# Designing a minibinder against the probable metalloprotease y4jG

The target was the probable metalloprotease y4jG from Sinorhizobium fredii.

Target sequence: MSALEDVRTVALPRDCVSTVQAHLRSVGQQGHEGMALWVGVQQDQHFVIAETVIPAQRHIRTSDGVCVMVPAEELHRLNVWLYKRGLTLLAQIHSHPGRAYHSTTDDAYAVATTIGCLSLVVPNFAREPFDFAHVAAYRLDAKANWNEVPSAVLTRMITITS

Starting binder: MSLQSALLKIFKKLAKEALRAGVMPAEAAYELMLMFEEYDKGEISREELINRYREIANEIKKKIKEKAQ

In silico complex, binder last:
């Protein structure tokens, strides 16, 4: 069985990008951060994203900031659904009101937690067209560290398909 | 440093340990954030926040030990 950290190339259907952007922009109009997931299948070092999943999610406000969280029961439902469909969760994508970065809160609350998975942060409530040059991307390593993926590497790794 | 920030700092270390052990910390993280929201609204006391944190932390530590066996 290929490990997710072996993935070097990703095929991303344009419809999957459009779905993420539509969702993040919609909740952003209400002043909320949003979250979406990319799931699919892996063959060796290639991953094909099959669909965008929009899980049930809650906007939580605390004295330390705001975040989007997926309730525990929804995470359980998602994991069962993935198992039954033979799908793997490759990436989570969430939005920020301002600049794109992965906070220590984002590290702690990640939904995508398989070694080798990706976490992408979209700036400005996703008002602008999706652009790898403007997202912050991170990859989870075996030591549970989120390592930044430079835009040049991300652009070579992920190909948007029709 | 606020109590929530101090507890979150400790929780982040525990969450990292959980991930290394193959235990998903997201459920505990969600419960923690709901609890912080209640505390910020004045719905629970400082003592109650600390006690609930201990319960959350102990449950995730239990799962880590179970995975190690």
């Amino acid at each position: 069985m290929s490990a997710l950290e072996d993935v070097r190339t990703v095929a991303l259907p344009r419809d999957c990008v459009s779905t993420v952007q539509a969702h993040l922009r919609s909740v952003g109009q209400q002043g909320h951060e949003g979250m979406a997931l990319w799931v699919g299948v892996q063959q060796d070092q290639h991953f094909v994203i099959a669909e965008t999943v929009i899980p049930a999610q809650r906007h939580i406000r605390t004295s330390d900031g705001v975040c989007v969280m997926v309730p525990a029961e929804e995470l359980h439902r998602l994991n069962v659904w993935l198992y039954k469909r033979g799908l793997t969760l490759l990436a989570q994508i969430h939005s920020h009101p301002g600049r794109a970065y992965h906070s220590t809160t984002d590290d702690a609350y990640a939904v995508a937690t398989t070694i080798g998975c990706l976490s992408l942060v979209v700036p400005n409530f996703a008002r602008e067209p999706f652009d790898f040059a403007h997202v912050a991307a991170y990859r989870l390593d075996a030591k549970a560290n989120w390592n930044e993926v430079p835009s040049a590497v991300l652009t070579r790794m992920i190909t948007i398909t029709s | 440093m606020s109590l929530q920030s101090a507890l979150l700092k400790i929780f982040k270390k525990l969450a990292k340990e959980a991930l290394r052990a193959g235990v998903m910390p997201a459920e505990a993280a969600y419960e923690l954030m709901l609890m912080f929201e209640e505390y910020d609204k004045g719905e629970i006391s400082r003592e109650e926040l600390i006690n609930r944190y201990r319960e959350i932390a102990n449950e995730i530590k239990k799962k880590i030990k179970e995975k190690a066996q």

Every structure and ranking here came from computation, not from experiment.

## Around the target's T62–A72 stretch

Step 1 introduced S5Q and D40S into the binder, which ranked better and became the baseline. Q5 rested against target D64, where serine had made a hydrogen bond. S40 gave up the aspartate's bond to the target's S63 backbone and lay against both T62 and S63. Removing a negative charge near D64 may have helped, though neither mutation was tested alone.

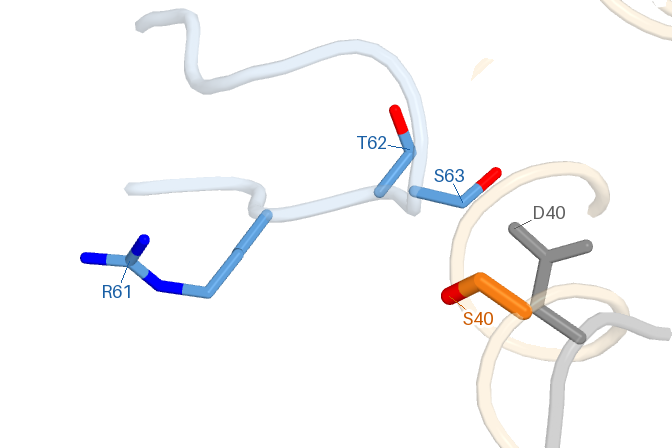
D40S is shown with the old side chain in gray, the new one in orange, and target R61, T62 and S63 in blue. Each close-up shows one of several predicted models, with close polar atoms joined by dashes; the text goes by what most predictions agree on, which may be fewer bonds.

Step 2 tried Q4P and Y30F and ranked about the same, so the baseline stood. Proline lost the glutamine's hydrogen bond to target S63 and only grazed D64. F30 covered target M69, V70 and P71 as tyrosine had, and also reached R58, suggesting that the hydroxyl was dispensable.

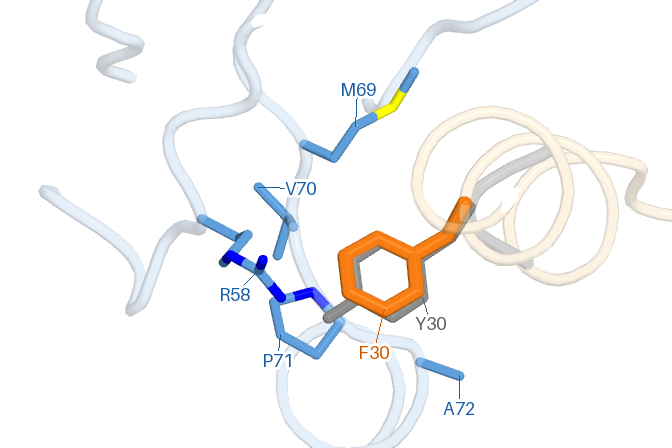
Y30F is shown with target R58, M69, V70 and P71.

In step 3, Q4P, L19I and Y30F together ranked better, and all were kept. L19I was the only difference from step 2, so it earned the credit in this background. Isoleucine touched the same target residues as leucine, T113 and A144, while binder L8 gained contact with target A108. The β-branched shape may have fitted better, but the contacts did not show why.

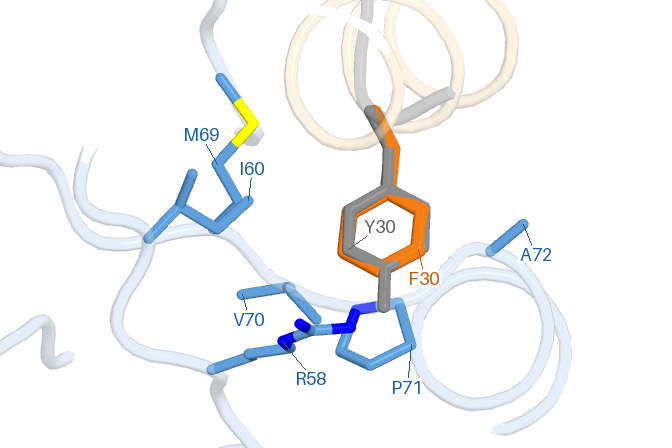
Y30F appears beside target R58, I60 and M69 through A72.

Step 4 combined K9E, F30E and F36I, ranked slightly better and set a new baseline. E9 hydrogen-bonded to target T104, which lysine had scarcely reached, and I36 settled against target T62 more fully than phenylalanine had. E30 kept the ring's contacts with target M69 and P71 and added a bond to the A72 backbone. Glutamate can suit such a site because its methylenes cover nonpolar surface while its carboxylate accepts a hydrogen bond.

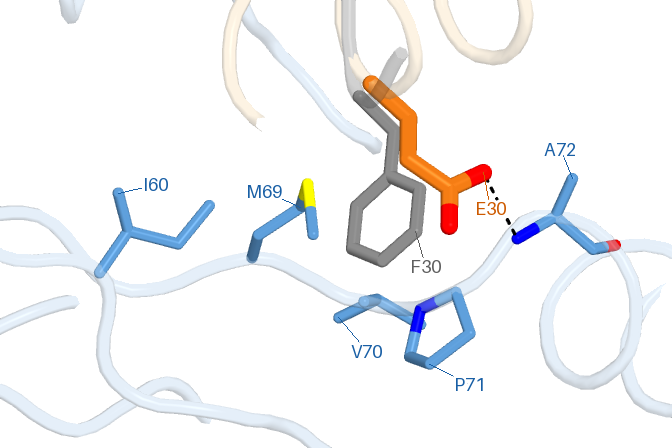
F30E is shown with target M69, V70, P71 and A72.

## Helix 2 against the target's strands and Y109

With E9S, A29F and L34Q, step 5 ranked worse and was dropped. S9 lost the hydrogen bond to target T104, and Q34 lost leucine's contact with target M69. F29 extended beyond alanine's partner, target Y109, to M69, T105 and A108, while binder M33 lost touch with T105. The ring may have crowded the interface, or the other losses may have outweighed it.

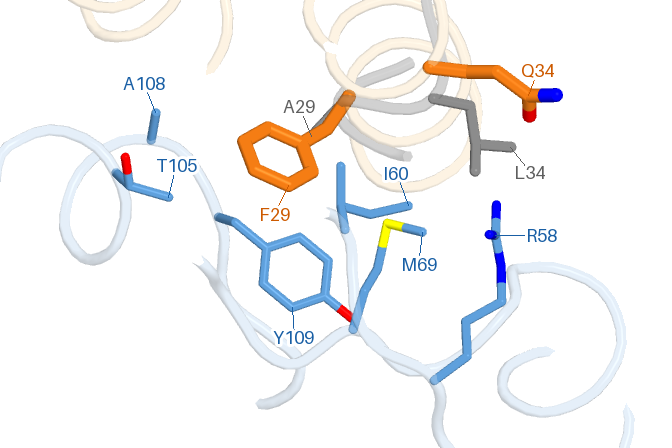
A29F and L34Q are shown among target R58, M69, T105, A108 and Y109.

Step 6 made Q5G, R20M and M33L, which ranked slightly better and were carried forward. L33 lay against target C67 and Y109, where methionine had met T105, plausibly a better hydrophobic fit. M20 stayed on target K143 without arginine's backbone hydrogen bond. G5 gave up only what had become faint contacts with target D64 and T104.

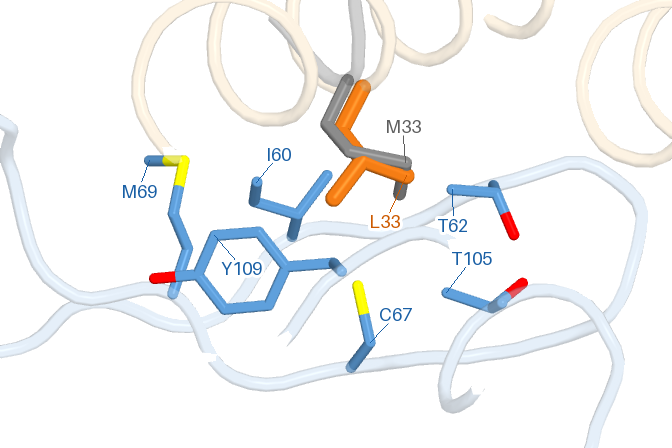
M33L appears with target C67, M69, T105 and Y109.

A26W, E30L and E37Y followed in step 7, ranked far worse and were discarded. The binder could no longer be placed reliably, leaving no new contacts to interpret. In the baseline, E37 formed a salt bridge to target R58 and bonded to the R61 backbone, E30 bonded to the target's A72 backbone, and A26 skimmed target L75, Y109 and A110. Lost polar anchors and tryptophan's bulk were both plausible causes.

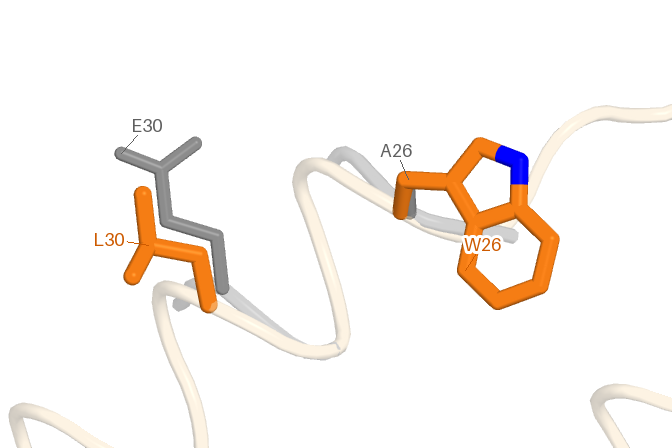
E30L and A26W are shown with the old binder laid onto the new pose and no target residue near enough to draw.

Step 8, with K12H, M24L and E37F, ranked slightly worse and was not kept. H12 traded lysine's salt bridge with target D107 for a backbone hydrogen bond, and L24 remained as peripheral as methionine. F37 leaned on target I60 and T62 but lost the polar links to R58 and R61. Binder E30 picked up a salt bridge to R58, which may have softened the loss.

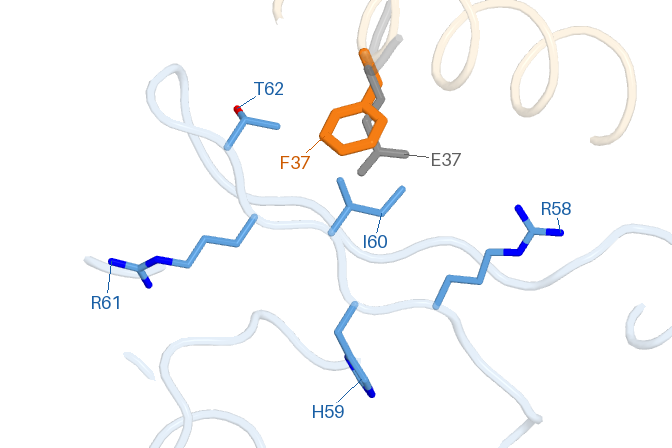
E37F is shown along target R58 through T62.

The mutations in step 9 were M24Y, A29D and E37Q; the design ranked far worse and was set aside. No dependable binding arrangement was predicted. Aspartate put a charge where alanine had sat against target Y109, and glutamine removed the charge that paired with target R58. Either could have hurt, and the effect of Y24 could not be separated from theirs.

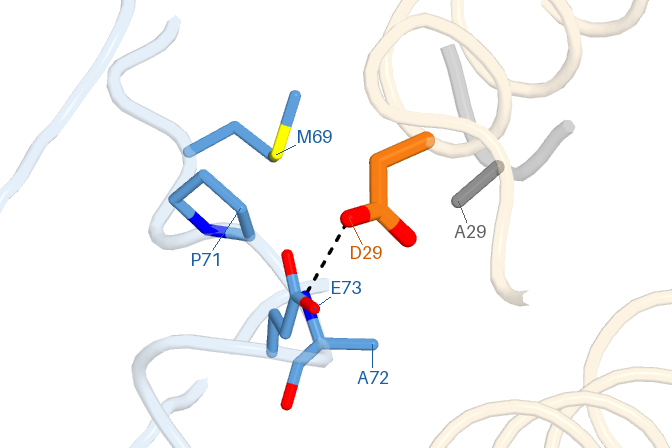
A29D is shown near target M69, P71, A72 and E73, with the old binder laid onto the new pose.

Step 10 tested E9K, I36L and E37V and ranked worse, leaving the baseline in place. K9 lost the hydrogen bond to target T104, and L36 left target T62. V37 only brushed target I60 and T62 and could offer none of glutamate's polar interactions. New contacts from binder L8 to target T104, T105 and Y109 evidently did not compensate.

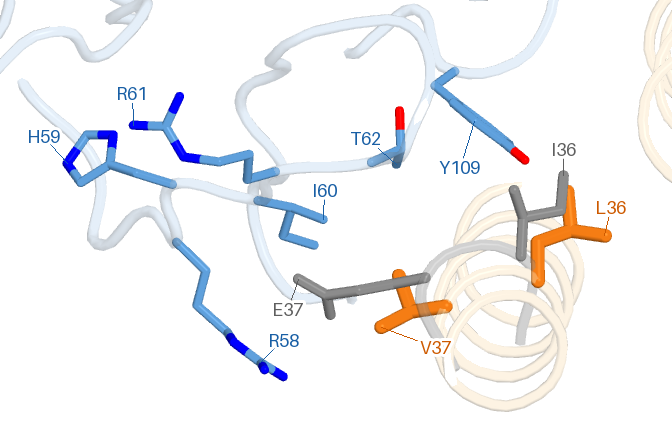
E37V and I36L appear with target R58 through T62 and Y109.

## Around the target's T113 and K143

G5Q and M24Y, in step 11, ranked slightly better and entered the baseline. The restored Q5 touched target D64 and hydrogen-bonded to T104, where glycine had made no lasting contact. M24 had hardly reached the target, but Y24 stretched from the binder's loop across target L75, V111 and T113 and bonded to the V111 backbone. A ring with a polar tip seemed well suited there, although either mutation could have supplied the gain.

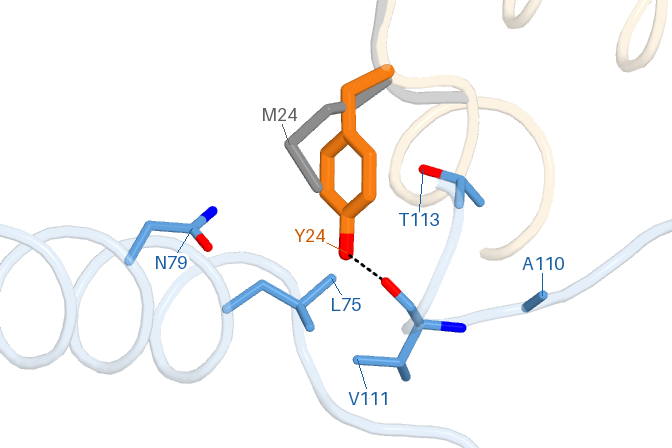
M24Y is shown with target L75, N79, V111 and T113.

Step 12 brought M20R, E38A and K61R to the binder; the ranking hardly moved, and none was kept. R20 recovered its hydrogen bond to the target's K143 backbone, while binder Y24 lost some contact with target V111. Binder positions 38 and 61 had no stable target contact before or after.

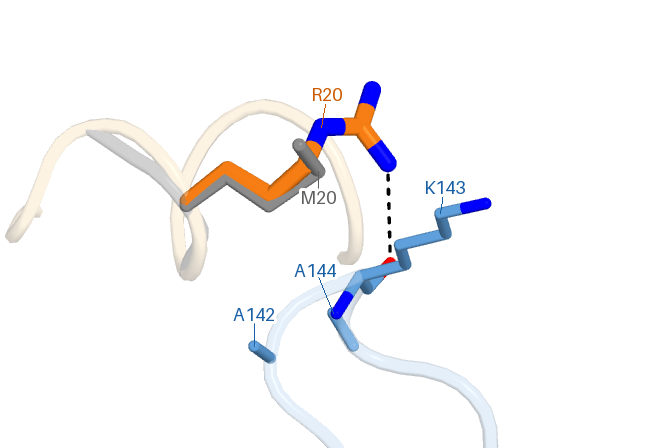
M20R is shown beside target A142, K143 and A144.

After S2D, I19N and E27Y in step 13, the design ranked worse and was rejected. The binder sat differently on the target. N19 hydrogen-bonded to target T113 and T114 in place of isoleucine's nonpolar contact with T113 and A144. Y27 lost glutamate's contact with target A72, and D2 lost serine's faint touch on target S63 and D64. Position 19 may favor hydrophobic fit over added hydrogen bonds.

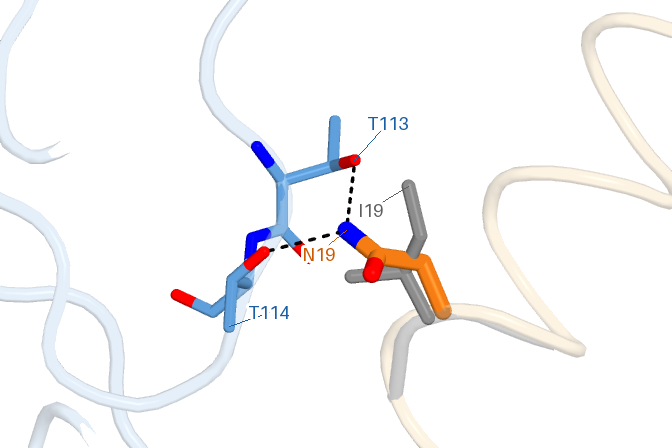
I19N appears with target T113 and T114, with the old binder laid onto the new pose.

## The target's M69–A72 patch and the surrounding loops

Step 14 changed three side chains, Y24Q, E30F and I36F, and ranked far worse, so the baseline held. Q24 kept the bond to the target's V111 backbone and added one to N79, but lost the ring's nonpolar contacts. F30 covered more of the target yet lost the A72 backbone bond, and F36 came away from target T62. Both phenylalanines had been present in the step 3 baseline, so the size of the drop probably depended on Q24 or on the altered background.

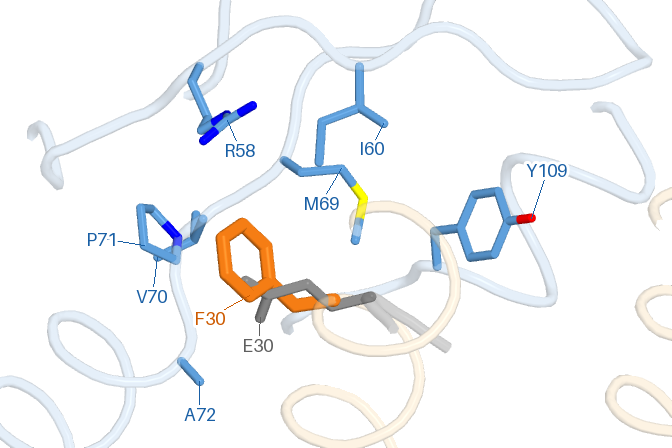
E30F is shown among target R58, I60, M69 through A72 and Y109.

L8Y, E27R and E30V made up step 15, which ranked far worse and was abandoned. The binder's position became too uncertain to read contacts from. Valine could not have reproduced E30's hydrogen bond to target A72, and arginine reversed a charge beside that same residue. Tyrosine added bulk where L8 had lightly touched target T104, T105 and A108. No single cause could be assigned.

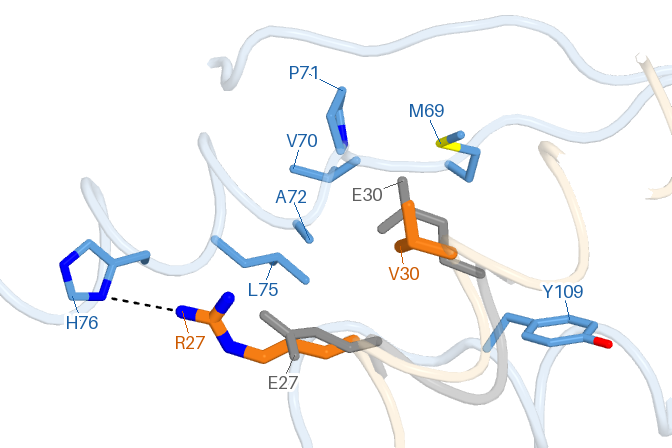
E30V and E27R appear with target M69 through A72, L75 and H76.

Step 16 paired M20R with E38A and ranked about level with the baseline, which was retained. R20 again bonded to the target's K143 backbone, and position 38 stayed off the interface. Binder K41 came near the like-charged target R58, while binder P25 and E30 lost some contact with target T113 and A72, respectively. As in step 12, the extra hydrogen bond came with no net gain.

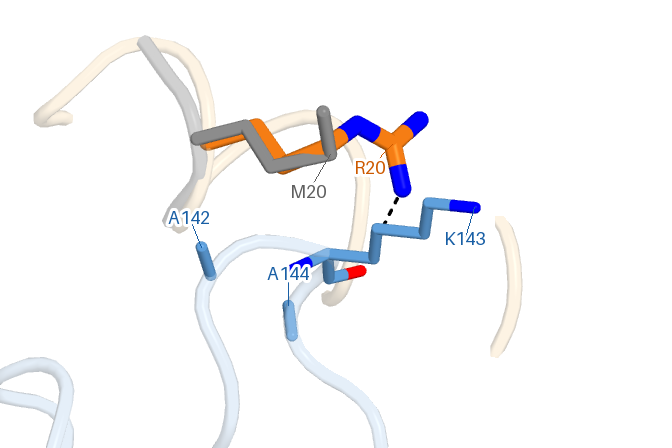
M20R is shown against target A142 through A144.

Step 17 put A29G and K63R into the binder, left the ranking essentially unchanged and was not adopted. G29 only grazed target Y109, and binder position 63 stayed clear of the target. Binder Y24 exchanged its contacts with target V111 and T113 for a bond to the A108 backbone. Binder F11 and A26 gained contacts with target A108 and A72, respectively, perhaps balancing the losses.

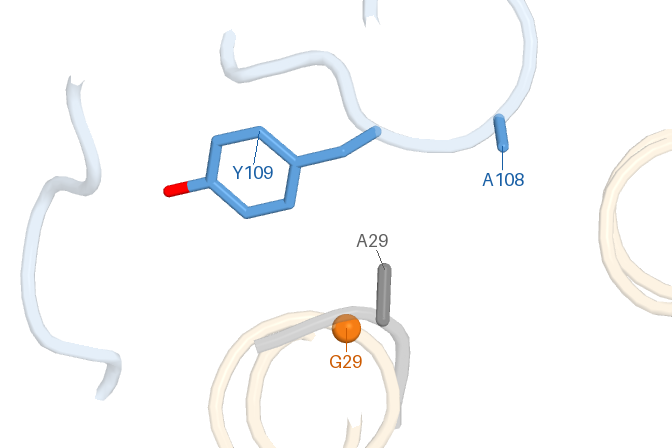
A29G appears with target A108 and Y109.

## The whole interface

The best design was the baseline set in step 11. It carried Q4P, S5Q, K9E, L19I, R20M, M24Y, Y30E, M33L, F36I and D40S, ranked far better than the start and had a confidently predicted interface.

Final binder: MSLPQALLEIFKKLAKEAIMAGVYPAEAAEELLLMIEEYSKGEISREELINRYREIANEIKKKIKEKAQ

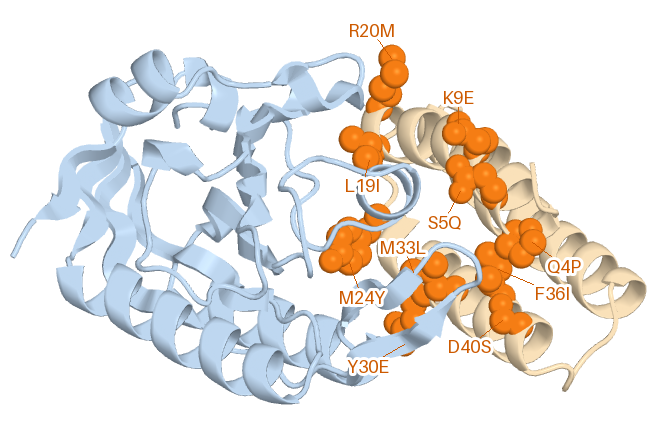
The final complex is shown with the target in pale blue, the binder in pale orange and the side chains that differ from the start as orange spheres.

On binder helix 1, the predictions favored polar side chains followed by a hydrophobic end. Q5 and E9 bonded to target T104, K12 paired with target D107, and K16 bonded to target N145. Isoleucine at 19, against target T113 and A144, had the clearest individual support, while methionine or arginine served at 20. In the following loop, the favored design used Y24 to cover target L75, V111 and T113.

On helix 2, the predictions favored a small residue at 29 against target Y109, aliphatic side chains at 33, 34 and 36 against target C67, M69 and T62, and serine at 40 beside target S63. Glutamates supplied the polar anchors, E30 to the target's A72 backbone and E37 to target R58 and the R61 backbone.

Every step that replaced either glutamate ranked worse to some degree, as did those with bulk or charge at 29 or asparagine at 19. These mutations always came with others, so their individual costs remained inferred, but they were the changes the predictions most suggested avoiding.